Student: A glutamate juts from a loop of bovine STARD5, a lipid transfer protein, and in the model an antibody's light chain gathers around it. What else makes up the site?

The target sequence is: MDLATAAQVSEAVAEKMLQYRRDKSGWKICREGNGVSVSWRPSVEFPGNLYKGEGIVNGTPEQVWDCVKPLAGTLRAQWDENVNSFEIIESLTDTLLFSRTTTPSAVMKLISPRDFVDLILVRTYEDGTISSNAANVEHPSCPPNPAYVRGFNHPCGCFCEPLPGEPNKTSLVTFFQTDLSGYLPQSVVDSFFPRSMAGFYANLEKAVKKFFG

The starting antibody Fv is: VH: QVQLQESGPGLVRPSQTLSLTCTVSGYSISSGYSWSWVRQPPGRGLEWIGYIYYSGSTTYNPSLKSRVTMLRDTSKNQFSLRLSSVTAADTAVYYCARLEVTFRGTVYFDYWGQGSLVTVSS VL: DIQMTQSPSSLSASVGDRVTITCRASQDISSYLNWYQQKPGKAPKLLIYAASSLQSGVPSRFSGSGSGTDFTFTISSLQPEDIATYYCQQSYSTPYTFGQGTKVEIK

In silico complex, binder last:
Amino acid sequence: MDLATAAQVSEAVAEKMLQYRRDKSGWKICREGNGVSVSWRPSVEFPGNLYKGEGIVNGTPEQVWDCVKPLAGTLRAQWDENVNSFEIIESLTDTLLFSRTTTPSAVMKLISPRDFVDLILVRTYEDGTISSNAANVEHPSCPPNPAYVRGFNHPCGCFCEPLPGEPNKTSLVTFFQTDLSGYLPQSVVDSFFPRSMAGFYANLEKAVKKFFG
Amino acid sequence: QVQLQESGPGLVRPSQTLSLTCTVSGYSISSGYSWSWVRQPPGRGLEWIGYIYYSGSTTYNPSLKSRVTMLRDTSKNQFSLRLSSVTAADTAVYYCARLEVTFRGTVYFDYWGQGSLVTVSS
Amino acid sequence: DIQMTQSPSSLSASVGDRVTITCRASQDISSYLNWYQQKPGKAPKLLIYAASSLQSGVPSRFSGSGSGTDFTFTISSLQPEDIATYYCQQSYSTPYTFGQGTKVEIK
């Protein structure tokens, strides 16, 4: 996929992410505590849910971004229990790339390891916000691998936002709508994502302290 | 309902500039999509010329890039094609078309104009 | 540039027949391939996108399959209104390129 085609596809994903960020209606809280909120609504992209995580992280926007960015030099795979590996397959620009992510087994091995192939765009905004914007694509270098169940990310990512007057705190808003594929009981899927998102924020807080504190 | 309509001269002399306009109704060309030109020589296949993105950036077929300019007039909801230094090989039906982009990386032409035959002849 | 080669260039079949058209890409394009129908004097119309996805409003007798370099377009039961030229088009990389077309006629 050339730069021109990938730029159009990734801009469509980023515009959808902005729509999710701006839409304040239709969200149902499913988990709340320790300064973190997880909400959901039905996805329009597939028969599953769109999840939103919201939380304040104790760290500068730059520190938090270094822990979560889907770019070269990320710390993400060192601390995120749901990321076994993050591999950059092809970079078109410093902020537009193809990646392959693998996940460990989860829920006492009820969810076997998955791999995901995504097109990723990173945007910056005038207020200092940085967003990651990802969605599933195919790449000839990453055909389906029998060692993994190929998952499917519908538009997902995060907004890493400065808080005015609070340079050592960051607002992190996350969106996930992931088709894990394969045969899984719906109750397992519905409990997994909210728990994993809450755990993500807890582990991120620890990671920021570990790497920068 | 989205509609596209080509307009412009049907006859152009060799070495001159071919100039066509596409008028779009039912959707603002600055609000989304890519707006494309595709041509078809008589009795032959289709050749993509280029597009202008809704934000204004352009991408052209490398085989034509040195001769092609695409512009838009958002106040008239129109986009245009200029092809310089034409020869008989540029004789074709010229279509304007809307290029849809999906989140899944699929790109296709969903709405087309009726086409305009441009003949390059002395 | 990615070259798209269609086969056959033309065919004749009877109403009700199964019709198959193939398209080969000069490199791996994953599933980023579209199929269009063009009737005489008319603009092309999208039928299939992403190799196998049926466009809204397109009859279910049309289908597509394949990935990588080899793709197939099928009309399960040819109808009189299906007389047209059919084109594949890759959307993997610019310049977007079309096959040379397959003209379908009724015997």

Tutor: Numbering runs sequentially along each chain, with H: for heavy, L: for light and no prefix for the target. Your glutamate is Glu138. The light chain also holds Met1 and Asp2, while the heavy chain follows the helix from Gln8 to Lys16 and reaches Phe152 and Pro155. Every structure and every shift in binding here comes from computation, not measurement.

Student: How would leucine in place of H:Phe103 change the interaction with the target?

Tutor: It is predicted to weaken it greatly. The phenylalanine, in CDR-H3, rests against Ala12, Val13, Lys16, Glu45 and Pro155. The mutant cannot be placed reliably on the target, so its contacts are unknown. The starting design remains our baseline.

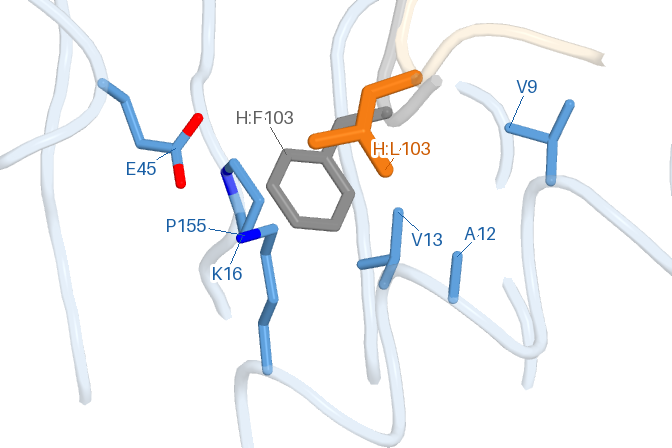
Leucine (new, orange) in place of H:Phe103 (old, gray), with target residues including Ala12, Val13 and Pro155 in blue. These views use one predicted model apiece and draw its polar contacts as dashes; some don't hold up in repeat predictions, and the text doesn't count them.

Student: True or false: with isoleucine in place of H:Val101 and arginine in place of L:Ala50, the antibody no longer binds as well as the baseline.

Tutor: False; it is predicted to bind about as well. Isoleucine covers Gln8 and Val9 as valine does, and the arginine, like the alanine, finds no lasting partner. Neither is kept.

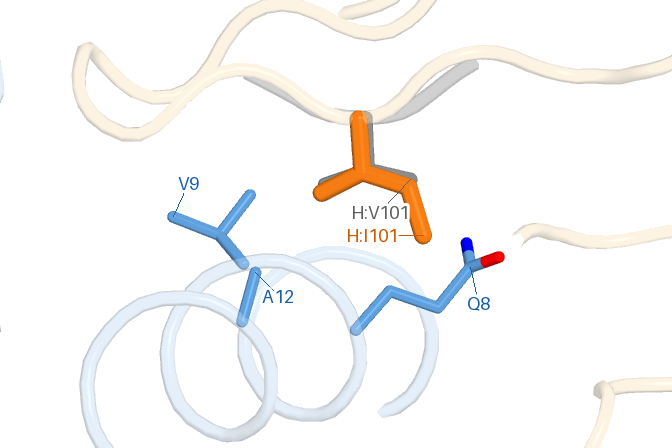
Isoleucine in place of H:Val101, with Gln8, Val9 and Ala12.

Student: Is the mutant with isoleucine in place of H:Val107 and arginine in place of L:Ala50 a stronger or weaker binder than the baseline?

Tutor: Neither; the prediction puts it about on par. Isoleucine leans on Thr5 and Val9, where valine only grazes Thr5, and this time the arginine forms a salt bridge with Glu138. The added contacts bring no clear gain, and the baseline stands.

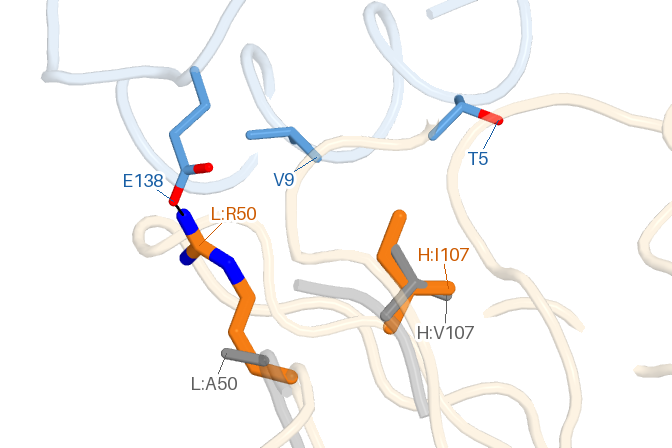
Isoleucine in place of H:Val107 and arginine in place of L:Ala50, with Thr5, Val9 and Glu138.

Student: How would tryptophan in place of H:Phe103, isoleucine in place of L:Tyr92 and valine in place of L:Tyr96 change the interaction?

Tutor: They are expected to weaken it. Tryptophan leaves Ala12 but reaches Ala135, Phe152 and His154 and hydrogen-bonds to Glu45. Meanwhile, the tyrosines' hydrogen bonds to the Met1 backbone and Thr5 disappear. Those losses may outweigh the gains, though no single replacement can be blamed. All are dropped.

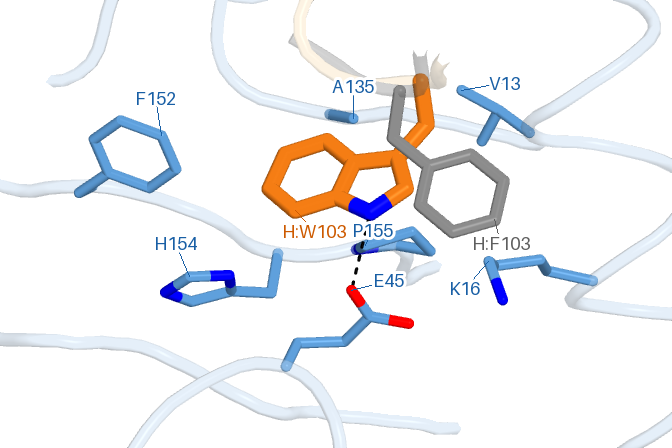
Tryptophan in place of H:Phe103, with Glu45, Phe152 and His154.

Student: True or false: with leucine in place of H:Phe103 and tyrosine in place of H:Arg104, binding falls below the baseline's.

Tutor: False; predicted binding is far better, and this becomes the baseline. Arginine touches Phe152 and bonds to the Glu45 backbone. Tyrosine instead nestles against Ala135, Asn136, Phe152, His154 and Pro155, hydrogen-bonding to His154, while leucine keeps the helix covered. Since leucine alone fares badly, tyrosine makes the difference, probably because a ring with a polar tip suits this partly nonpolar patch.

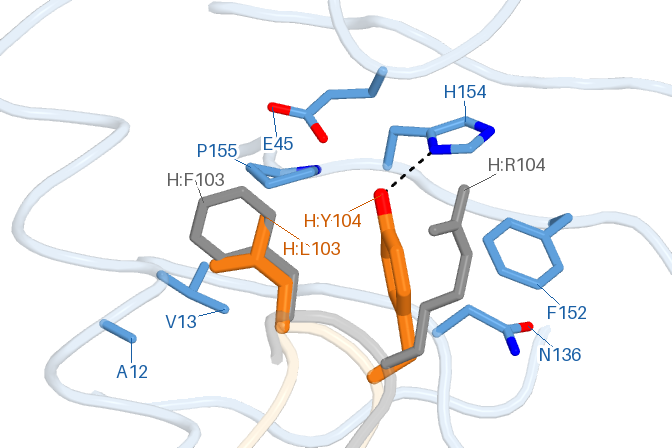
Leucine in place of H:Phe103 and tyrosine in place of H:Arg104, with Val13, Phe152 and His154.

Student: Is the mutant with phenylalanine in place of H:Gly105 and tryptophan in place of L:Tyr92 stronger or weaker?

Tutor: Far weaker, by prediction, so neither stays. Glycine only skims Met1, Val9 and Val137; phenylalanine presses on them and on Leu119, Ala135 and Asn136. Tryptophan extends from Pro140 to Met1, Phe98 and His139. H:Tyr104 gains a bond to Glu45 but loses Asn136, so bulk where glycine sat may distort the loop.

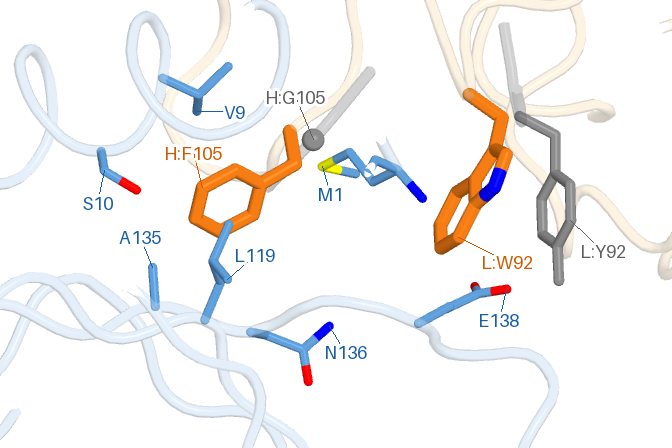
Phenylalanine in place of H:Gly105 and tryptophan in place of L:Tyr92, with Met1, Val9 and Asn136.

Student: How would lysine in place of H:Thr102, arginine in place of L:Ala50 and tryptophan in place of L:Tyr92 change the interaction?

Tutor: They would strengthen it in the model, and all join the baseline. Lysine, like threonine, merely brushes Val9. Arginine pairs with Glu138, and tryptophan adds Met1, Phe98 and His139 to tyrosine's Pro140 contact, plus a backbone hydrogen bond with Met1. Both plausibly help, but each has also appeared in a mutant without a gain, so the credit belongs to the combination.

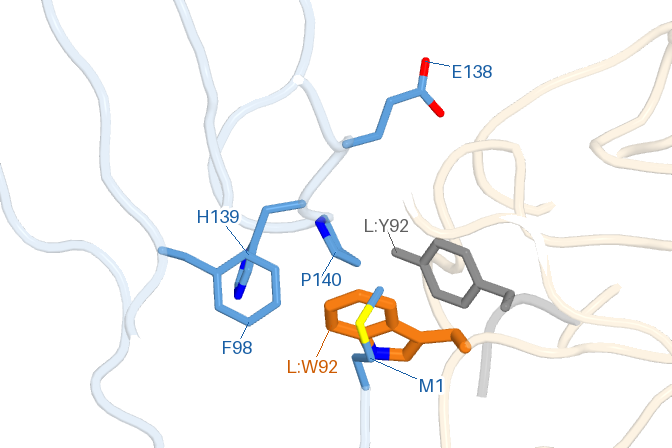
Tryptophan in place of L:Tyr92, with Met1, Phe98, His139 and Pro140.

Student: Take glutamine in place of H:Tyr33, isoleucine in place of H:Lys102, asparagine in place of H:Tyr104 and tyrosine in place of L:Ser30. True or false: this no longer binds as well.

Tutor: True; it is predicted to bind far less well and is set aside. Asparagine hardly reaches Asn136 and Phe152, giving up the ring's packing and its His154 bond, which is the likeliest cause. H:33 and H:102 have little contact either way, while the new light-chain tyrosine adds Pro140.

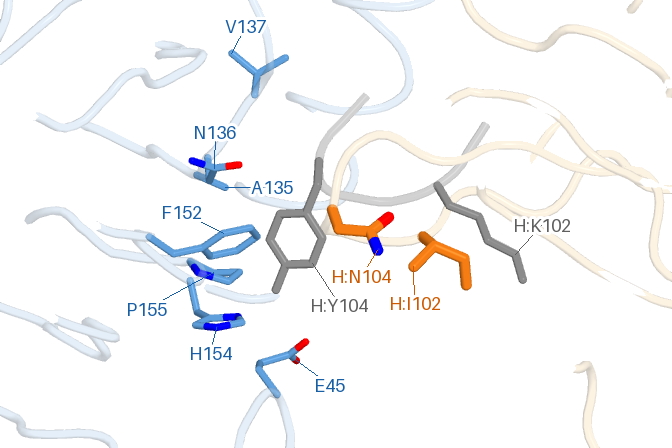
Asparagine in place of H:Tyr104 and isoleucine in place of H:Lys102, with Asn136, Phe152 and His154.

Student: Stronger or weaker with threonine in place of H:Gly32, tyrosine in place of H:Val101, methionine in place of H:Lys102, tryptophan in place of H:Leu103 and isoleucine in place of L:Asp28?

Tutor: Neither; computed binding is about level, so the baseline holds. Tyrosine keeps Gln8 but trades Thr5 and Val9 for Ala12. Tryptophan retains the helix contacts, adding Pro155 and a bond to Glu45. Isoleucine meets Pro140 as aspartate does, and the others scarcely engage. These positions may be tolerant, or gains and losses may cancel.

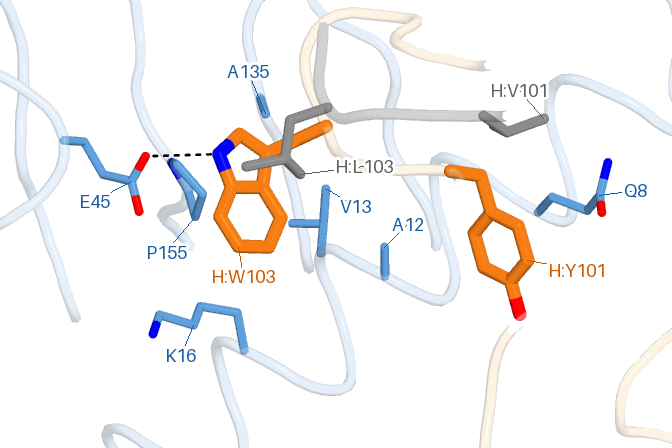
Tryptophan in place of H:Leu103 and tyrosine in place of H:Val101, with Gln8, Ala12 and Glu45.

Student: How would arginine in place of H:Ser55, threonine in place of H:Lys102 and glutamate in place of L:Gln55 change the interaction?

Tutor: The prediction is that they weaken it, so the baseline is unchanged. Serine has no steady partner; arginine forms a salt bridge with Glu15 but also approaches Arg123, whose like charge may offset that. H:102 still just brushes Val9, and L:55 stays off the target.

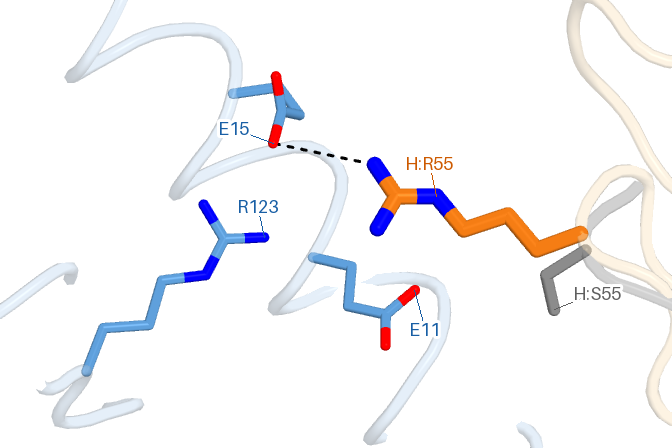
Arginine in place of H:Ser55, with the old binder laid onto the new pose, alongside Glu11, Glu15 and Arg123.

Student: Take those same three replacements, plus threonine in place of H:Ser34 and tyrosine in place of L:Trp92. True or false: this binds less well than the baseline.

Tutor: False; it is predicted to bind slightly better, and all five carry forward. H:Thr34 hydrogen-bonds to Gln8, which the baseline's serine only grazes. Tyrosine gives up Phe98 and His139 but holds Met1 and Pro140, and H:Arg55 now has no steady contact. The two added replacements turn the result around, though their shares cannot be separated.

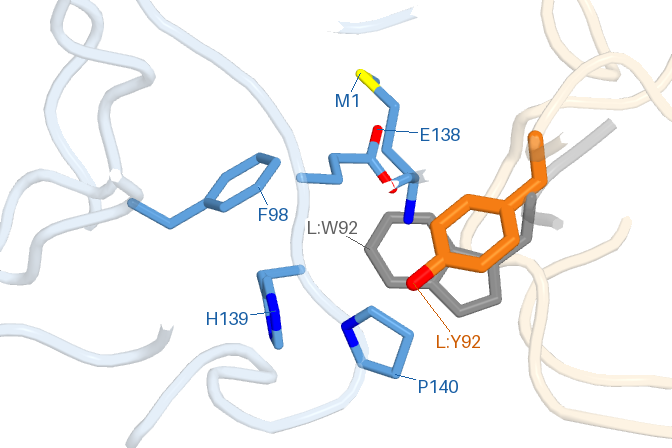
Tyrosine in place of L:Trp92, with Met1, Phe98 and Pro140.

Student: Is the mutant with tyrosine in place of H:Leu103 and lysine in place of L:Tyr32 a stronger or weaker binder?

Tutor: Far weaker in the prediction, and it is discarded. In the baseline, leucine lies against the helix and Pro155, while L:Tyr32 spans Met1 and Glu138 and bonds to the latter's backbone. The mutant has no dependable modelled position, so contacts cannot show which replacement hurts.

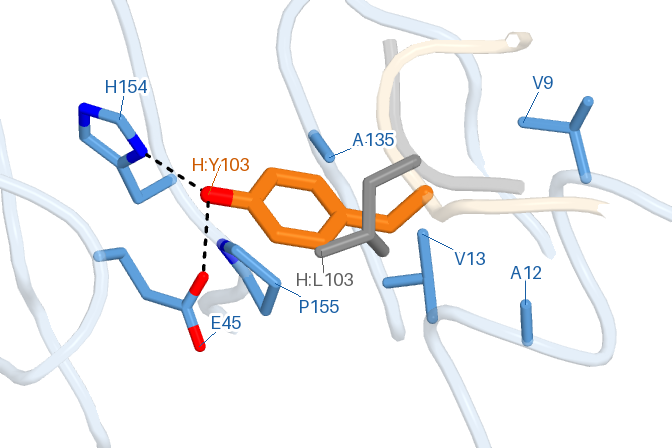
Tyrosine in place of H:Leu103, with Ala12, Val13 and Pro155.

Student: How would serine in place of H:Thr34, glutamine in place of H:Glu100 and valine in place of H:Thr102 change the interaction?

Tutor: They would weaken modelled binding, so none is kept. Serine preserves the Gln8 bond, H:100 remains out of contact, and valine loses only a faint touch on the helix. H:Leu103 slips off Ala12, while H:Tyr53 and H:Tyr54 gain bonds to Glu11. The contacts offer no clear explanation.

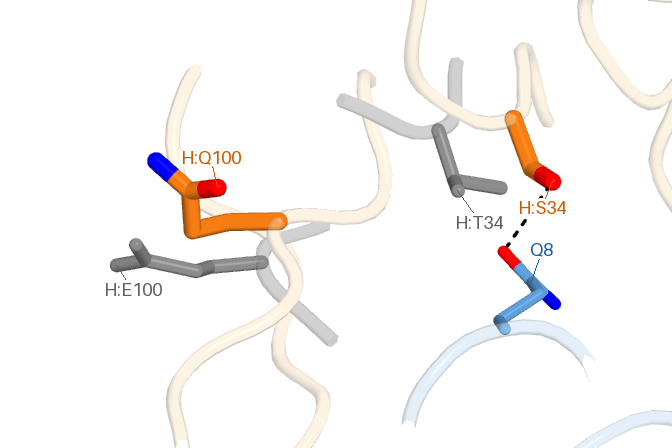
Serine in place of H:Thr34 and glutamine in place of H:Glu100, with Gln8.

Student: True or false: with serine in place of H:Thr34 and phenylalanine in place of H:Leu99, the antibody no longer matches the baseline.

Tutor: True; it is expected to bind less well, and both are dropped. Serine again bonds to Gln8, and phenylalanine just skims that residue where leucine has no contact, which explains little. This mutant and the previous one both lose H:Thr34, hinting that its methyl group helps, but neither isolates it.

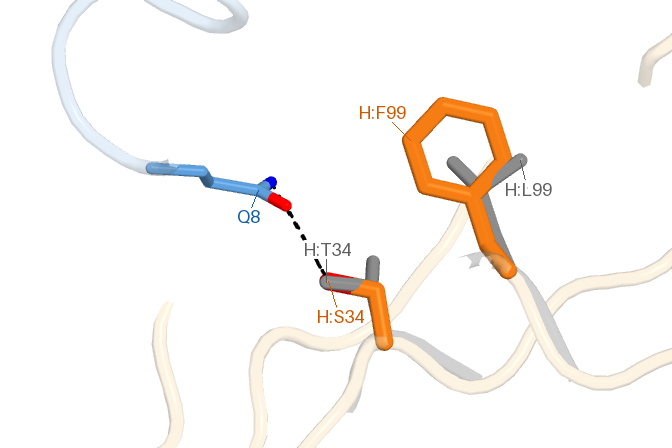
Serine in place of H:Thr34 and phenylalanine in place of H:Leu99, with Gln8.

Student: Which design comes out best overall?

Tutor: The current baseline, predicted to bind far better than the start. It carries H:Thr34, H:Arg55, H:Leu103, H:Tyr104, L:Arg50 and L:Glu55, and its interface is modelled with confidence.

Its sequence is: VH: QVQLQESGPGLVRPSQTLSLTCTVSGYSISSGYTWSWVRQPPGRGLEWIGYIYYRGSTTYNPSLKSRVTMLRDTSKNQFSLRLSSVTAADTAVYYCARLEVTLYGTVYFDYWGQGSLVTVSS VL: DIQMTQSPSSLSASVGDRVTITCRASQDISSYLNWYQQKPGKAPKLLIYRASSLESGVPSRFSGSGSGTDFTFTISSLQPEDIATYYCQQSYSTPYTFGQGTKVEIK

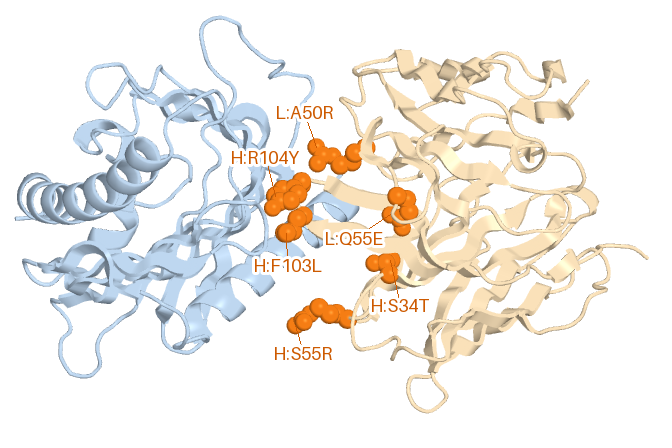
The whole final complex, with the target pale blue, the binder pale orange and side chains that differ from the start as orange spheres.

Student: So what does this target want from a binder?

Tutor: Most clearly, the predictions favor tyrosine at H:104, lying against Phe152 and Pro155 and bonding to His154. Beside it, they favor a hydrophobic H:103 on the helix, though leucine does well only alongside that tyrosine. Gln8 suits hydroxyl partners, as in H:Thr34 and H:Tyr51. In the light chain, they favor aromatics at L:32, L:92 and L:96 around Met1, Thr5 and Pro140, with small hydrogen-bonding residues facing Asp2 and Glu138. L:Arg50 complements Glu138, although its own benefit is uncertain.

They lean against shrinking H:104, enlarging H:Gly105, removing the light-chain rings or bringing positive charge near Arg123, each a lesson inferred from combined replacements. Extra contacts alone do not ensure stronger predicted binding.